A tyrosine at the end of a helix, just ahead of a loop carrying arginine, isoleucine and proline, is the landmark of this site on a MerR family transcriptional regulator from Clostridia. Beside it lies a helical surface that mixes leucines and a methionine with hydroxyl and acidic side chains.

Target sequence: MTIDEASECYRIPLDVLREYEKWGLCGAVKKVMGKWNYDDSDLEKLSLIMTLHDIGFDSDEIESYMKLTMEGSHTDEERLSMLNKKRRAALDEIHFKERQLERLDDLRYRIRKEME

Starting minibinder, 82 residues: DELEAELFAFLRELSGGNDEEARRLVAAFMNNPGAALQMLLRMKRAAEKSGSPDAEELVKRFMPVYQRFMERYEERRERARQ

In silico complex, binder last:
């Protein structure tokens, strides 16, 4: 699959495709006749990159995670550590938002009682 | 919204009419383009493995829904960068 097909057919964002190429994840022999050729293996890695963006990894973190993934299963614990760090941060954000919501609901309740 | 309803109807059909499963899958896909691409890739592999015309037709039916989802995602990303 060409870069044009990946962008036009699969609607993969161009910045994601540029990151993938910049990080050298495509392998050296996939370029054919001056065109980059994406296969299903490339698409699976691109899908993972998009997921990592969605869960809040920044570009440097994604590059590190993807390179560890390419090294193989001996990096499982290191990749788990990266995911656990994000999980803890996400939980902290949830708890913070829950406390904010409680304060909002208290204020809303006081107004509603005054309207009664 | 129309796209979410189309996705729900498609996923409901895939799950054998299970509304709860379809709703769970819709929620998993909303704002998750990686999950959408993975779903498309799994469907394509299943069609290739089976060689079934029915599986190939399923991929053809999903493709436009997938593409509209990805276009909406990219539009949101561009607005967020401005």
């Amino acid at each position: 699959m060409t870069i044009d097909e990946a962008s036009e057919c699969y609607r993969i964002p161009l910045d994601v495709l540029r990151e993938y190429e910049k990080w050298g994840l495509c392998g050296a022999v996939k370029k054919v006749m001056g065109k980059w050729n994406y296969d299903d293996s490339d698409l699976e890695k691109l899908s993972l990159i998009m997921t990592l963006h969605d869960i809040g990894f920044d570009s440097d973190e994604i590059e590190s995670y993807m390179k560890l993934t390419m090294e193989g299963s001996h990096t499982d614990e290191e990749r788990l550590s990266m995911l656990n760090k994000k999980r803890r941060a996400a939980l902290d954000e949830i708890h913070f938002k829950e406390r904010q919501l409680e304060r909002l609901d208290d204020l809303r309740y006081r107004i509603r009682k005054e309207m009664e | 919204d129309e796209l979410e309803a189309e996705l729900f109807a498609f996923l409901r059909e895939l799950s054998g009419g299970n509304d709860e499963e379809a709703r769970r899958l819709v929620a998993a896909f909303m704002n998750n383009p990686g999950a959408a691409l993975q779903m498309l890739l799994r469907m394509k592999r299943a069609a290739e493995k089976s060689g079934s015309p029915d599986a190939e037709e399923l991929v053809k039916r999903f493709m436009p829904v997938y593409q509209r989802f990805m276009e909406r995602y990219e539009e949101r990303r561009e607005r967020a960068r401005q």

Nothing here has been tested at the bench: the structures and all effects on binding are a model's predictions.

The starting binder meets the target with helices 3 and 4. On helix 3, Pro33, Leu37, Leu40 and Leu41 supply nonpolar packing, Lys44 hydrogen-bonds to target Tyr10, and Arg45 pairs with target Glu44. On helix 4, Tyr66, Gln67, Met70, Glu71 and Arg77 follow the target from Cys9 to Asp15. Each step alters the parent sequence, meaning the best design so far, and is judged against it. Substitutions are always in the binder.

## Step 1: Asn31 to Pro

Changing Asn31 to Pro leaves predicted binding essentially unchanged. The asparagine, in helix 2, only grazes target Asp54, and proline makes no lasting contact, so there seems little to lose here. A hydrogen bond appears between binder Gln38 and target Glu44 without evident benefit, and the substitution is not kept.

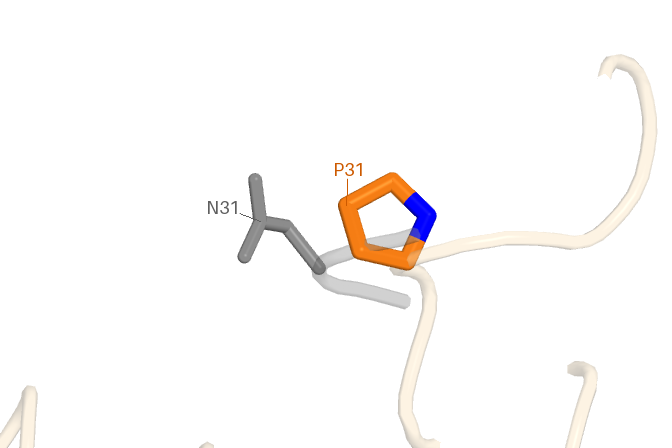
Asn31 to Pro, with the old side chain gray and the new one orange; target residues, blue in close-ups, are too distant to appear here. Throughout, dashed lines are the polar contacts of just the one model drawn; the description keeps to bonds found in a majority of the models.

## Step 2: Leu41 to Lys, Arg77 to Val

With Leu41 to Lys and Arg77 to Val, the binder is predicted to bind much more weakly. In the parent sequence, Leu41 rests against target Leu43 and Glu44, while Arg77 lies on target Pro13 and forms a salt bridge with Asp15. The variant has no reliable placement, so its contacts are unknown. Either putting a charge into a packed position or losing the salt bridge could be responsible.

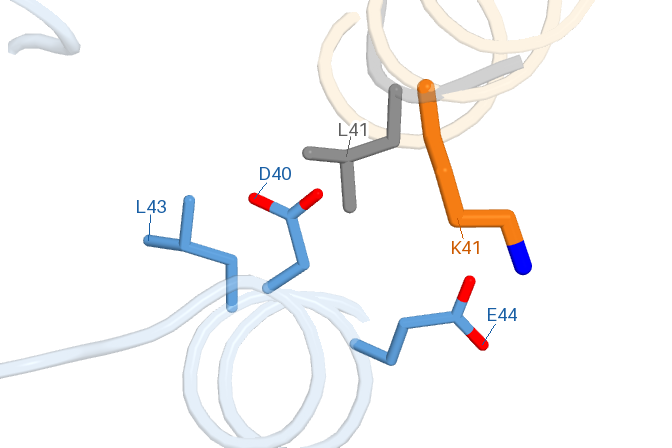
Leu41 to Lys, overlaid on the parent's pose, with target Asp40, Leu43 and Glu44.

## Step 3: Leu41 to Glu

Leu41 to Glu alone greatly reduces predicted binding. No trustworthy complex emerges, but the surroundings suggest a cause: a carboxylate would replace the nonpolar contact with target Leu43 and sit near the target's acidic Asp40 and Glu44.

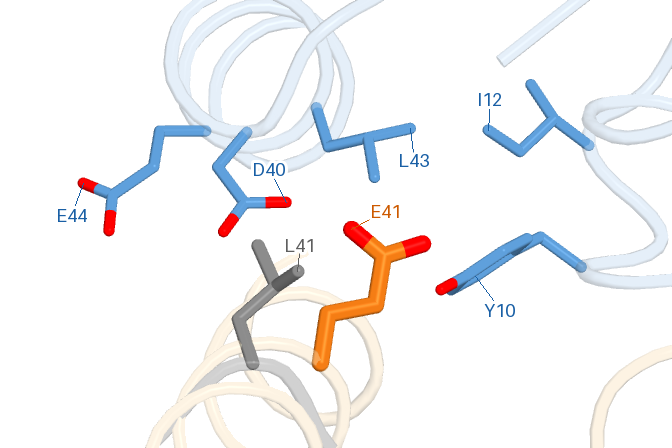
Leu41 to Glu, overlaid on the parent's pose, with target Tyr10, Ile12, Asp40, Leu43 and Glu44.

## Step 4: Leu41 to Ala, Tyr66 to Ile

Combining Leu41 to Ala with Tyr66 to Ile sharply reduces predicted binding. Alanine shortens the side chain facing target Leu43. Isoleucine removes both the ring that lies against target Tyr10 and the hydroxyl that can bond to that residue's backbone. The variant's position on the target is uncertain, and this step cannot divide the loss between the substitutions.

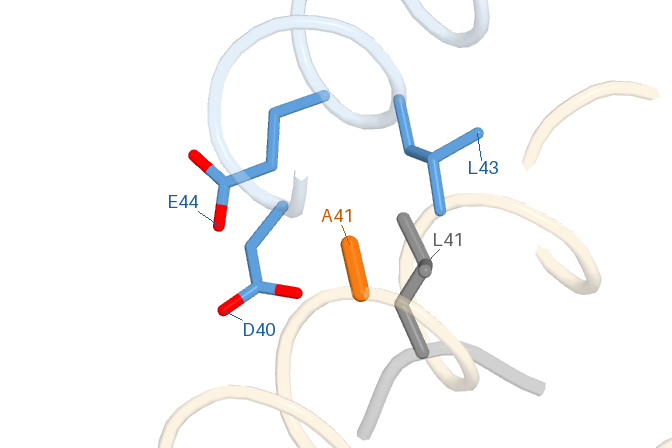
Leu41 to Ala beside target Asp40, Leu43 and Glu44.

## Step 5: Asn32 to Asp, Arg77 to Leu

The variant carrying Asn32 to Asp and Arg77 to Leu is predicted to bind more weakly. Asn32, in the loop before helix 3, only brushes target Thr51 and Asp54. Aspartate gains a hydrogen bond to the former but brings a negative charge near the latter. Leu77 still covers target Pro13, joined by binder Tyr73, but cannot pair with target Asp15. The two electrostatic costs may together outweigh the new contacts.

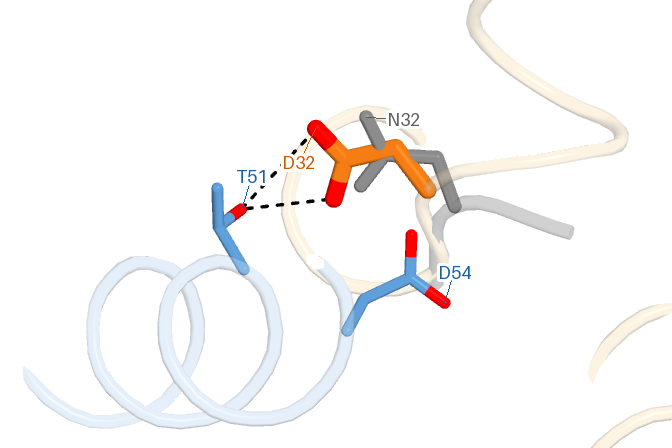
Asn32 to Asp beside target Thr51 and Asp54.

## Step 6: Tyr66 to Ile, Glu74 to Leu

Tyr66 to Ile and Glu74 to Leu, both in helix 4, leave predicted binding greatly reduced. No dependable arrangement is found for the variant. Glu74 hardly reaches target Pro13 in the parent sequence, whereas Tyr66 both packs and bonds at target Tyr10. Suspicion falls on Ile66, shared with step 4, although neither step isolates it.

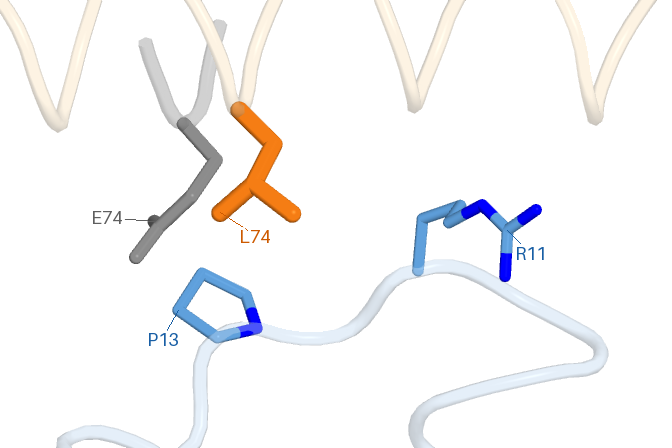
Glu74 to Leu near target Arg11 and Pro13.

## Step 7: Glu71 to Ser

After Glu71 to Ser, predicted binding is about the same. The salt bridge from helix 4 to target Arg11 becomes a hydrogen bond, which suggests that a small, neutral polar partner can serve this arginine about as well. The parent sequence keeps Glu71.

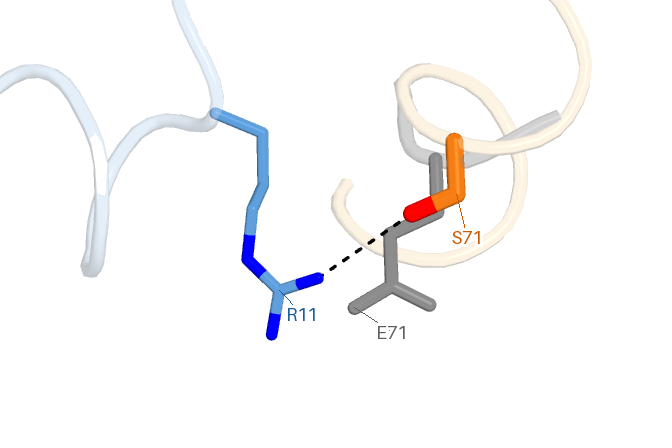
Glu71 to Ser facing target Arg11.

## Step 8: Glu71 to Tyr

Glu71 to Tyr gives a design predicted to bind more weakly. The salt bridge disappears, and the tyrosine scarcely meets target Arg11. Unlike serine, the bulky ring apparently cannot place a polar group where the arginine can use it.

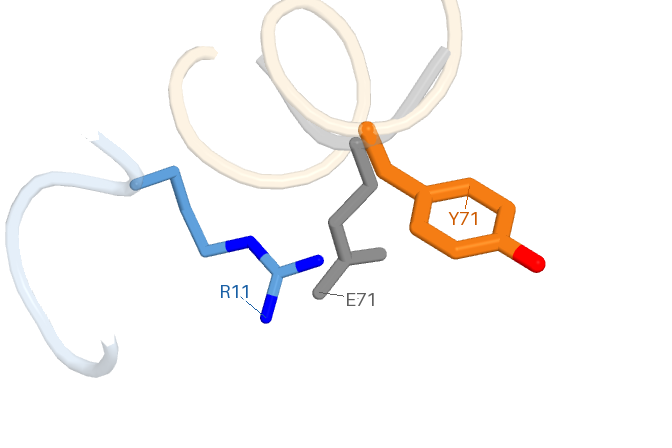
Glu71 to Tyr facing target Arg11.

## Step 9: Gly34 to Ser, Leu40 to Val

Making Gly34 to Ser and Leu40 to Val in helix 3 reduces predicted binding. Where glycine made only glancing contact, serine sits against target Ser47 and hydrogen-bonds to Thr51. Valine still touches target Tyr10, now joined by binder Leu41, and binder Tyr73 reaches target Asp54. However, binder Pro33 and Leu37 leave target Met50, and binder Arg45 loses its bridge to target Glu44. The helix may be seated less well, through either substitution.

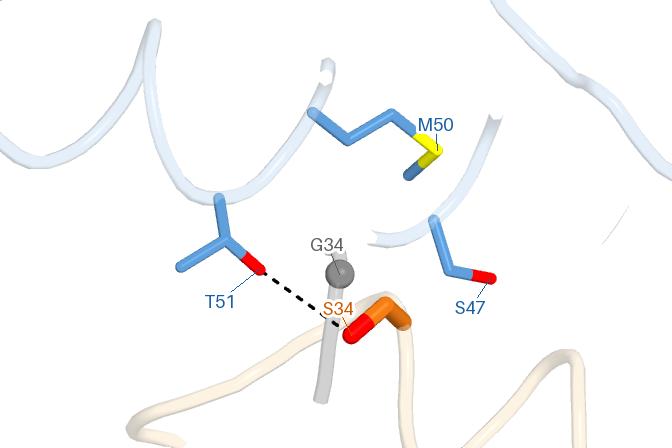
Gly34 to Ser with target Ser47, Met50 and Thr51.

## Step 10: Leu37 to Trp, Met70 to Tyr

With Leu37 to Trp and Met70 to Tyr, predicted binding is severely reduced. Leu37 normally nestles among target Ile12, Ser47 and Met50, and binder Met70 lies against target Arg11 and Met50. The variant cannot be placed with confidence. One or both aromatic rings may be too large for the middle of the interface.

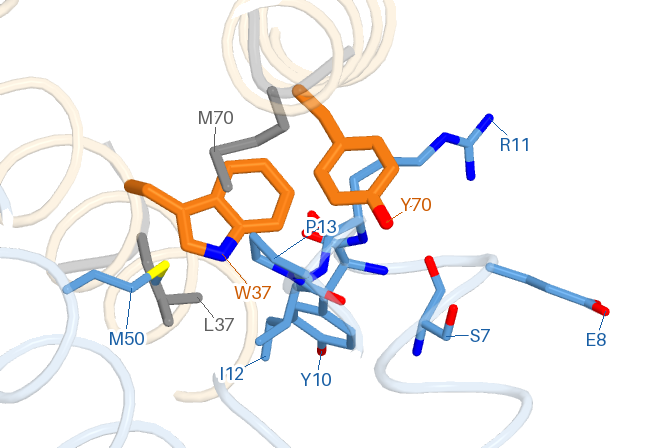
Leu37 to Trp and Met70 to Tyr, overlaid on the parent's pose, with target residues including Tyr10, Arg11, Ile12 and Met50.

## Step 11: Gly34 to Tyr

Gly34 to Tyr, on its own, reduces predicted binding. Glycine lightly touches target Ser47, Met50 and Thr51, while tyrosine packs against Ser47. These contacts do not explain the loss, though a large ring may be awkward where the two helices approach closely.

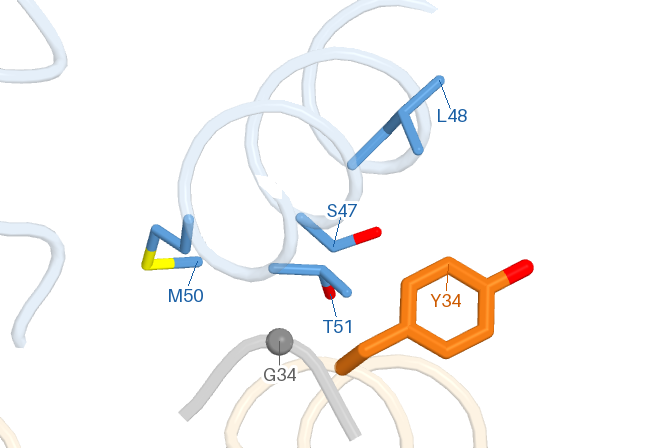
Gly34 to Tyr with target Ser47, Leu48, Met50 and Thr51.

## Step 12: Gln38 to Thr, Gln67 to Tyr

A binder with Gln38 to Thr and Gln67 to Tyr is predicted to bind more weakly. Thr38 turns a faint contact with target Ser47 into a hydrogen bond. Tyr67 stays against target Arg11 but gives up glutamine's bond to the Cys9 backbone. Binder Glu71 also loses its salt bridge, and Leu37 its contact with target Met50. New contacts from binder Tyr73 to target Pro13 and Met50 apparently do not compensate.

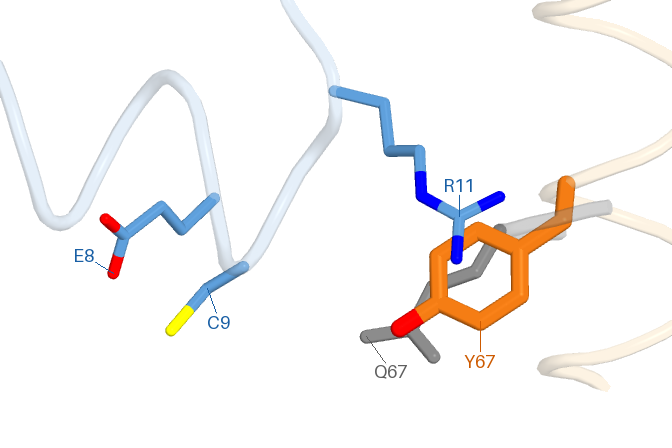
Gln67 to Tyr with target Glu8, Cys9 and Arg11.

## Step 13: Gln67 to Glu

Changing just Gln67 to Glu reduces predicted binding. The bond to the target's Cys9 backbone goes, along with most contact with Arg11. Glutamine can donate a hydrogen bond to a backbone carbonyl and glutamate cannot, which probably matters, since Tyr67 also lost this bond. The decline comes despite a new bridge from binder Glu74 to target Arg11 and extra packing by binder Tyr73.

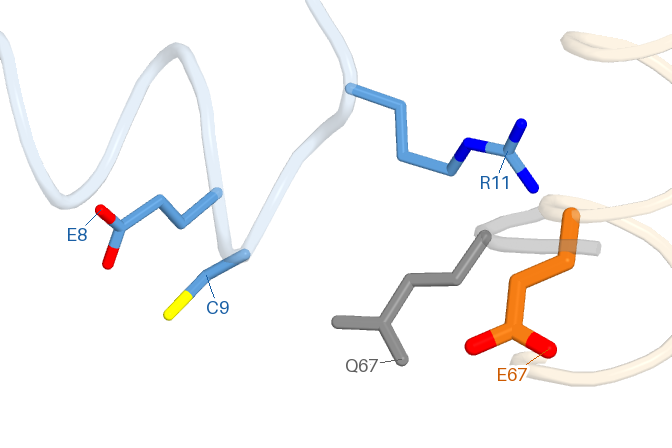
Gln67 to Glu with target Glu8, Cys9 and Arg11.

## Step 14: Tyr66 to Arg

With Tyr66 to Arg as its only substitution, the design is predicted to bind far more weakly. There is no convincing bound structure to inspect. A flexible, charged side chain presumably cannot reproduce the ring packing and backbone hydrogen bond at target Tyr10, and a need for those contacts would also fit both Ile66 variants.

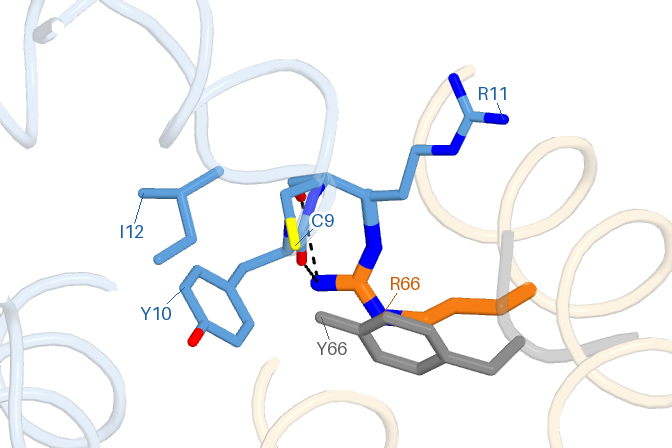
Tyr66 to Arg with target Cys9, Tyr10, Arg11 and Ile12.

## Step 15: Glu48 to Lys

Glu48 to Lys makes no appreciable difference to predicted binding. It removes a negative charge on helix 3 near target Asp40, but the lysine finds no stable partner. The repulsion seems to cost little at this edge of the interface, and the parent sequence is still the starting design.

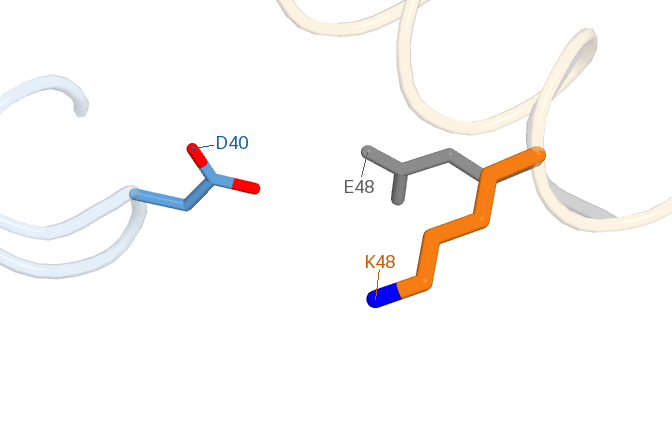
Glu48 to Lys near target Asp40.

## Step 16: Gly34 to Pro, Glu71 to Asp

Together, Gly34 to Pro and Glu71 to Asp improve predicted binding. Replacing glycine's slight contacts, Pro34 packs against target Ser47 and Met50, and its backbone hydrogen-bonds to Ser47. Asp71 keeps the salt bridge to target Arg11 and also packs against it. Binder Tyr73 now lies on target Met50 and Asp54 and bonds to the latter, while binder Pro33, Leu37 and Met70 release Met50.

Proline is often well tolerated near the start of a helix and may offer a compact, rigid surface there, while the shorter acid may draw the arginine closer. Neither is tested alone, and both enter the new parent sequence.

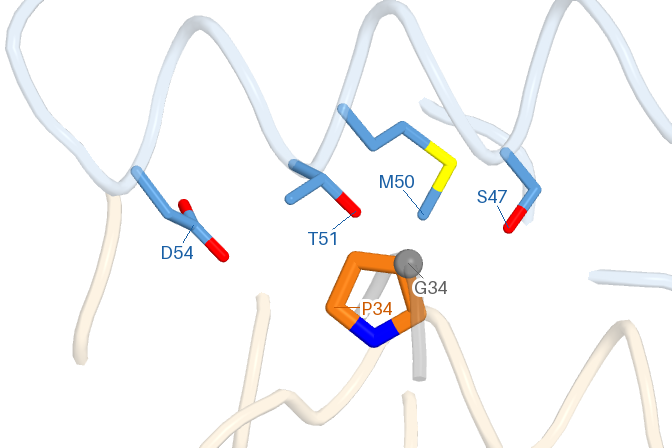
Gly34 to Pro with target Ser47, Met50, Thr51 and Asp54.

## Step 17: Asn32 to Asp, Tyr73 to His

When Asn32 to Asp and Tyr73 to His are added, predicted binding is reduced. In this parent sequence Asn32 hydrogen-bonds to target Thr51; aspartate loses that bond and sits near the like charge of target Asp54. The shorter His73 keeps none of tyrosine's hold on target Met50 and Asp54. Some packing is gained elsewhere, but binder Arg77 leaves target Pro13 and Asp15. Either substitution could contribute, and the charge conflict echoes step 5.

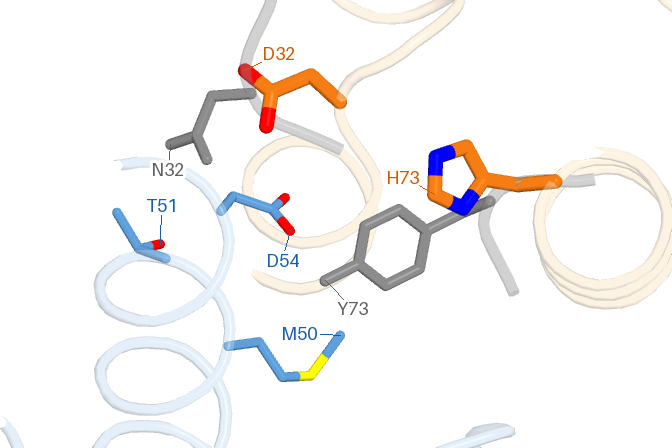
Tyr73 to His and Asn32 to Asp with target Met50, Thr51 and Asp54.

## Step 18: Glu74 to Asp

Shortening Glu74 to Asp leaves predicted binding roughly unchanged. Glu74 leans on target Pro13 in the current parent sequence, and aspartate only just reaches it. Binder Leu41 gains packing on target Asp40 and Glu44, and binder Lys44 pairs with Asp40, perhaps offsetting a small loss. The substitution is not carried forward.

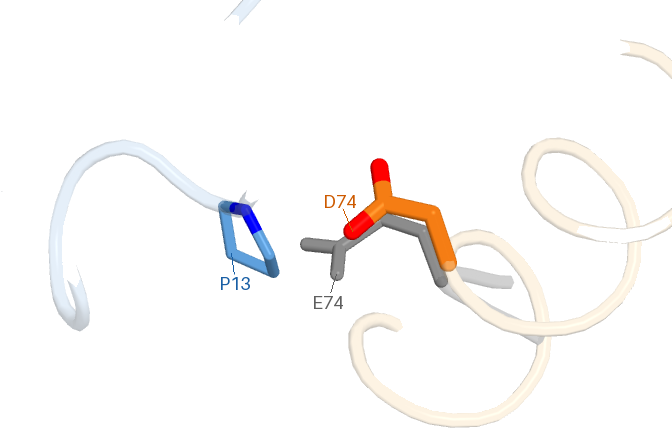
Glu74 to Asp beside target Pro13.

## Step 19: Leu41 to Ala

With Leu41 to Ala alone, the binder is predicted to bind much more tightly. Leucine packed only against target Leu43, while alanine meets both Leu43 and Asp40. Along helix 3, binder Leu37 gains target Leu46, binder Lys44 gains target Leu43, and binder Arg45 gains target Asp40. The Lys44 bond to target Tyr10 and the Arg77 packing on target Pro13 are lost.

The small methyl group plausibly lets the helix settle closer, without the charge that lysine or glutamate brought. This points to Ile66 as the problem in step 4, although that variant also lacked Pro34 and Asp71. Ala41 is kept.

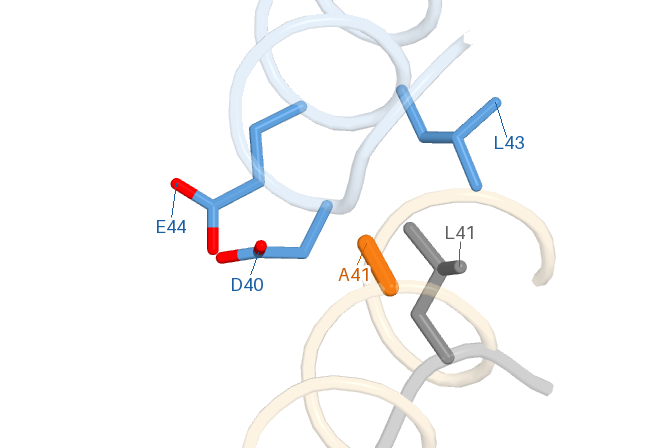
Leu41 to Ala with target Asp40, Leu43 and Glu44.

## The resulting design and what the target favors

The best design carries Gly34 to Pro, Leu41 to Ala and Glu71 to Asp. It is predicted to bind much more tightly than the start, and its interface is modelled with confidence.

Final sequence: DELEAELFAFLRELSGGNDEEARRLVAAFMNNPPAALQMLARMKRAAEKSGSPDAEELVKRFMPVYQRFMDRYEERRERARQ

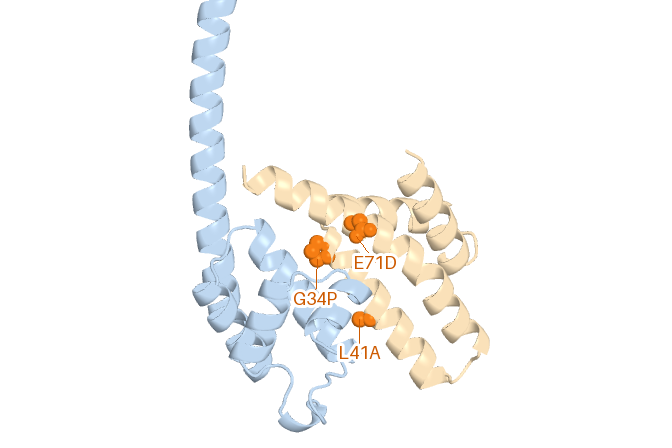
The whole final complex, with the target pale blue, the binder pale orange and the side chains that differ from the start as orange spheres.

On binder helix 4, the predictions favor side chains that hydrogen-bond to the target's backbone: Tyr66 at target Tyr10 and Gln67 at target Cys9. Target Arg11 is met by binder Met70 and a polar partner at position 71, where an acid or serine serves and tyrosine does not. Binder Tyr73 and the loop residue Asn32 bond to target Asp54 and Thr51 respectively, though their separate value is untested.

On helix 3, the predictions favor compact nonpolar side chains: proline at 34, leucines at 37 and 40 and, most clearly, alanine at 41, with Arg45 pairing with target Asp40 and Glu44. The substitutions tried alone at binder positions 31, 48 and 74 make little difference.

The predictions argue against replacing binder Tyr66 or Gln67, placing glutamate at 41, or putting a large ring at 34. On the weaker evidence of paired substitutions, they also disfavor lysine at 41, aspartate at 32, and aromatic bulk at 37 and 70.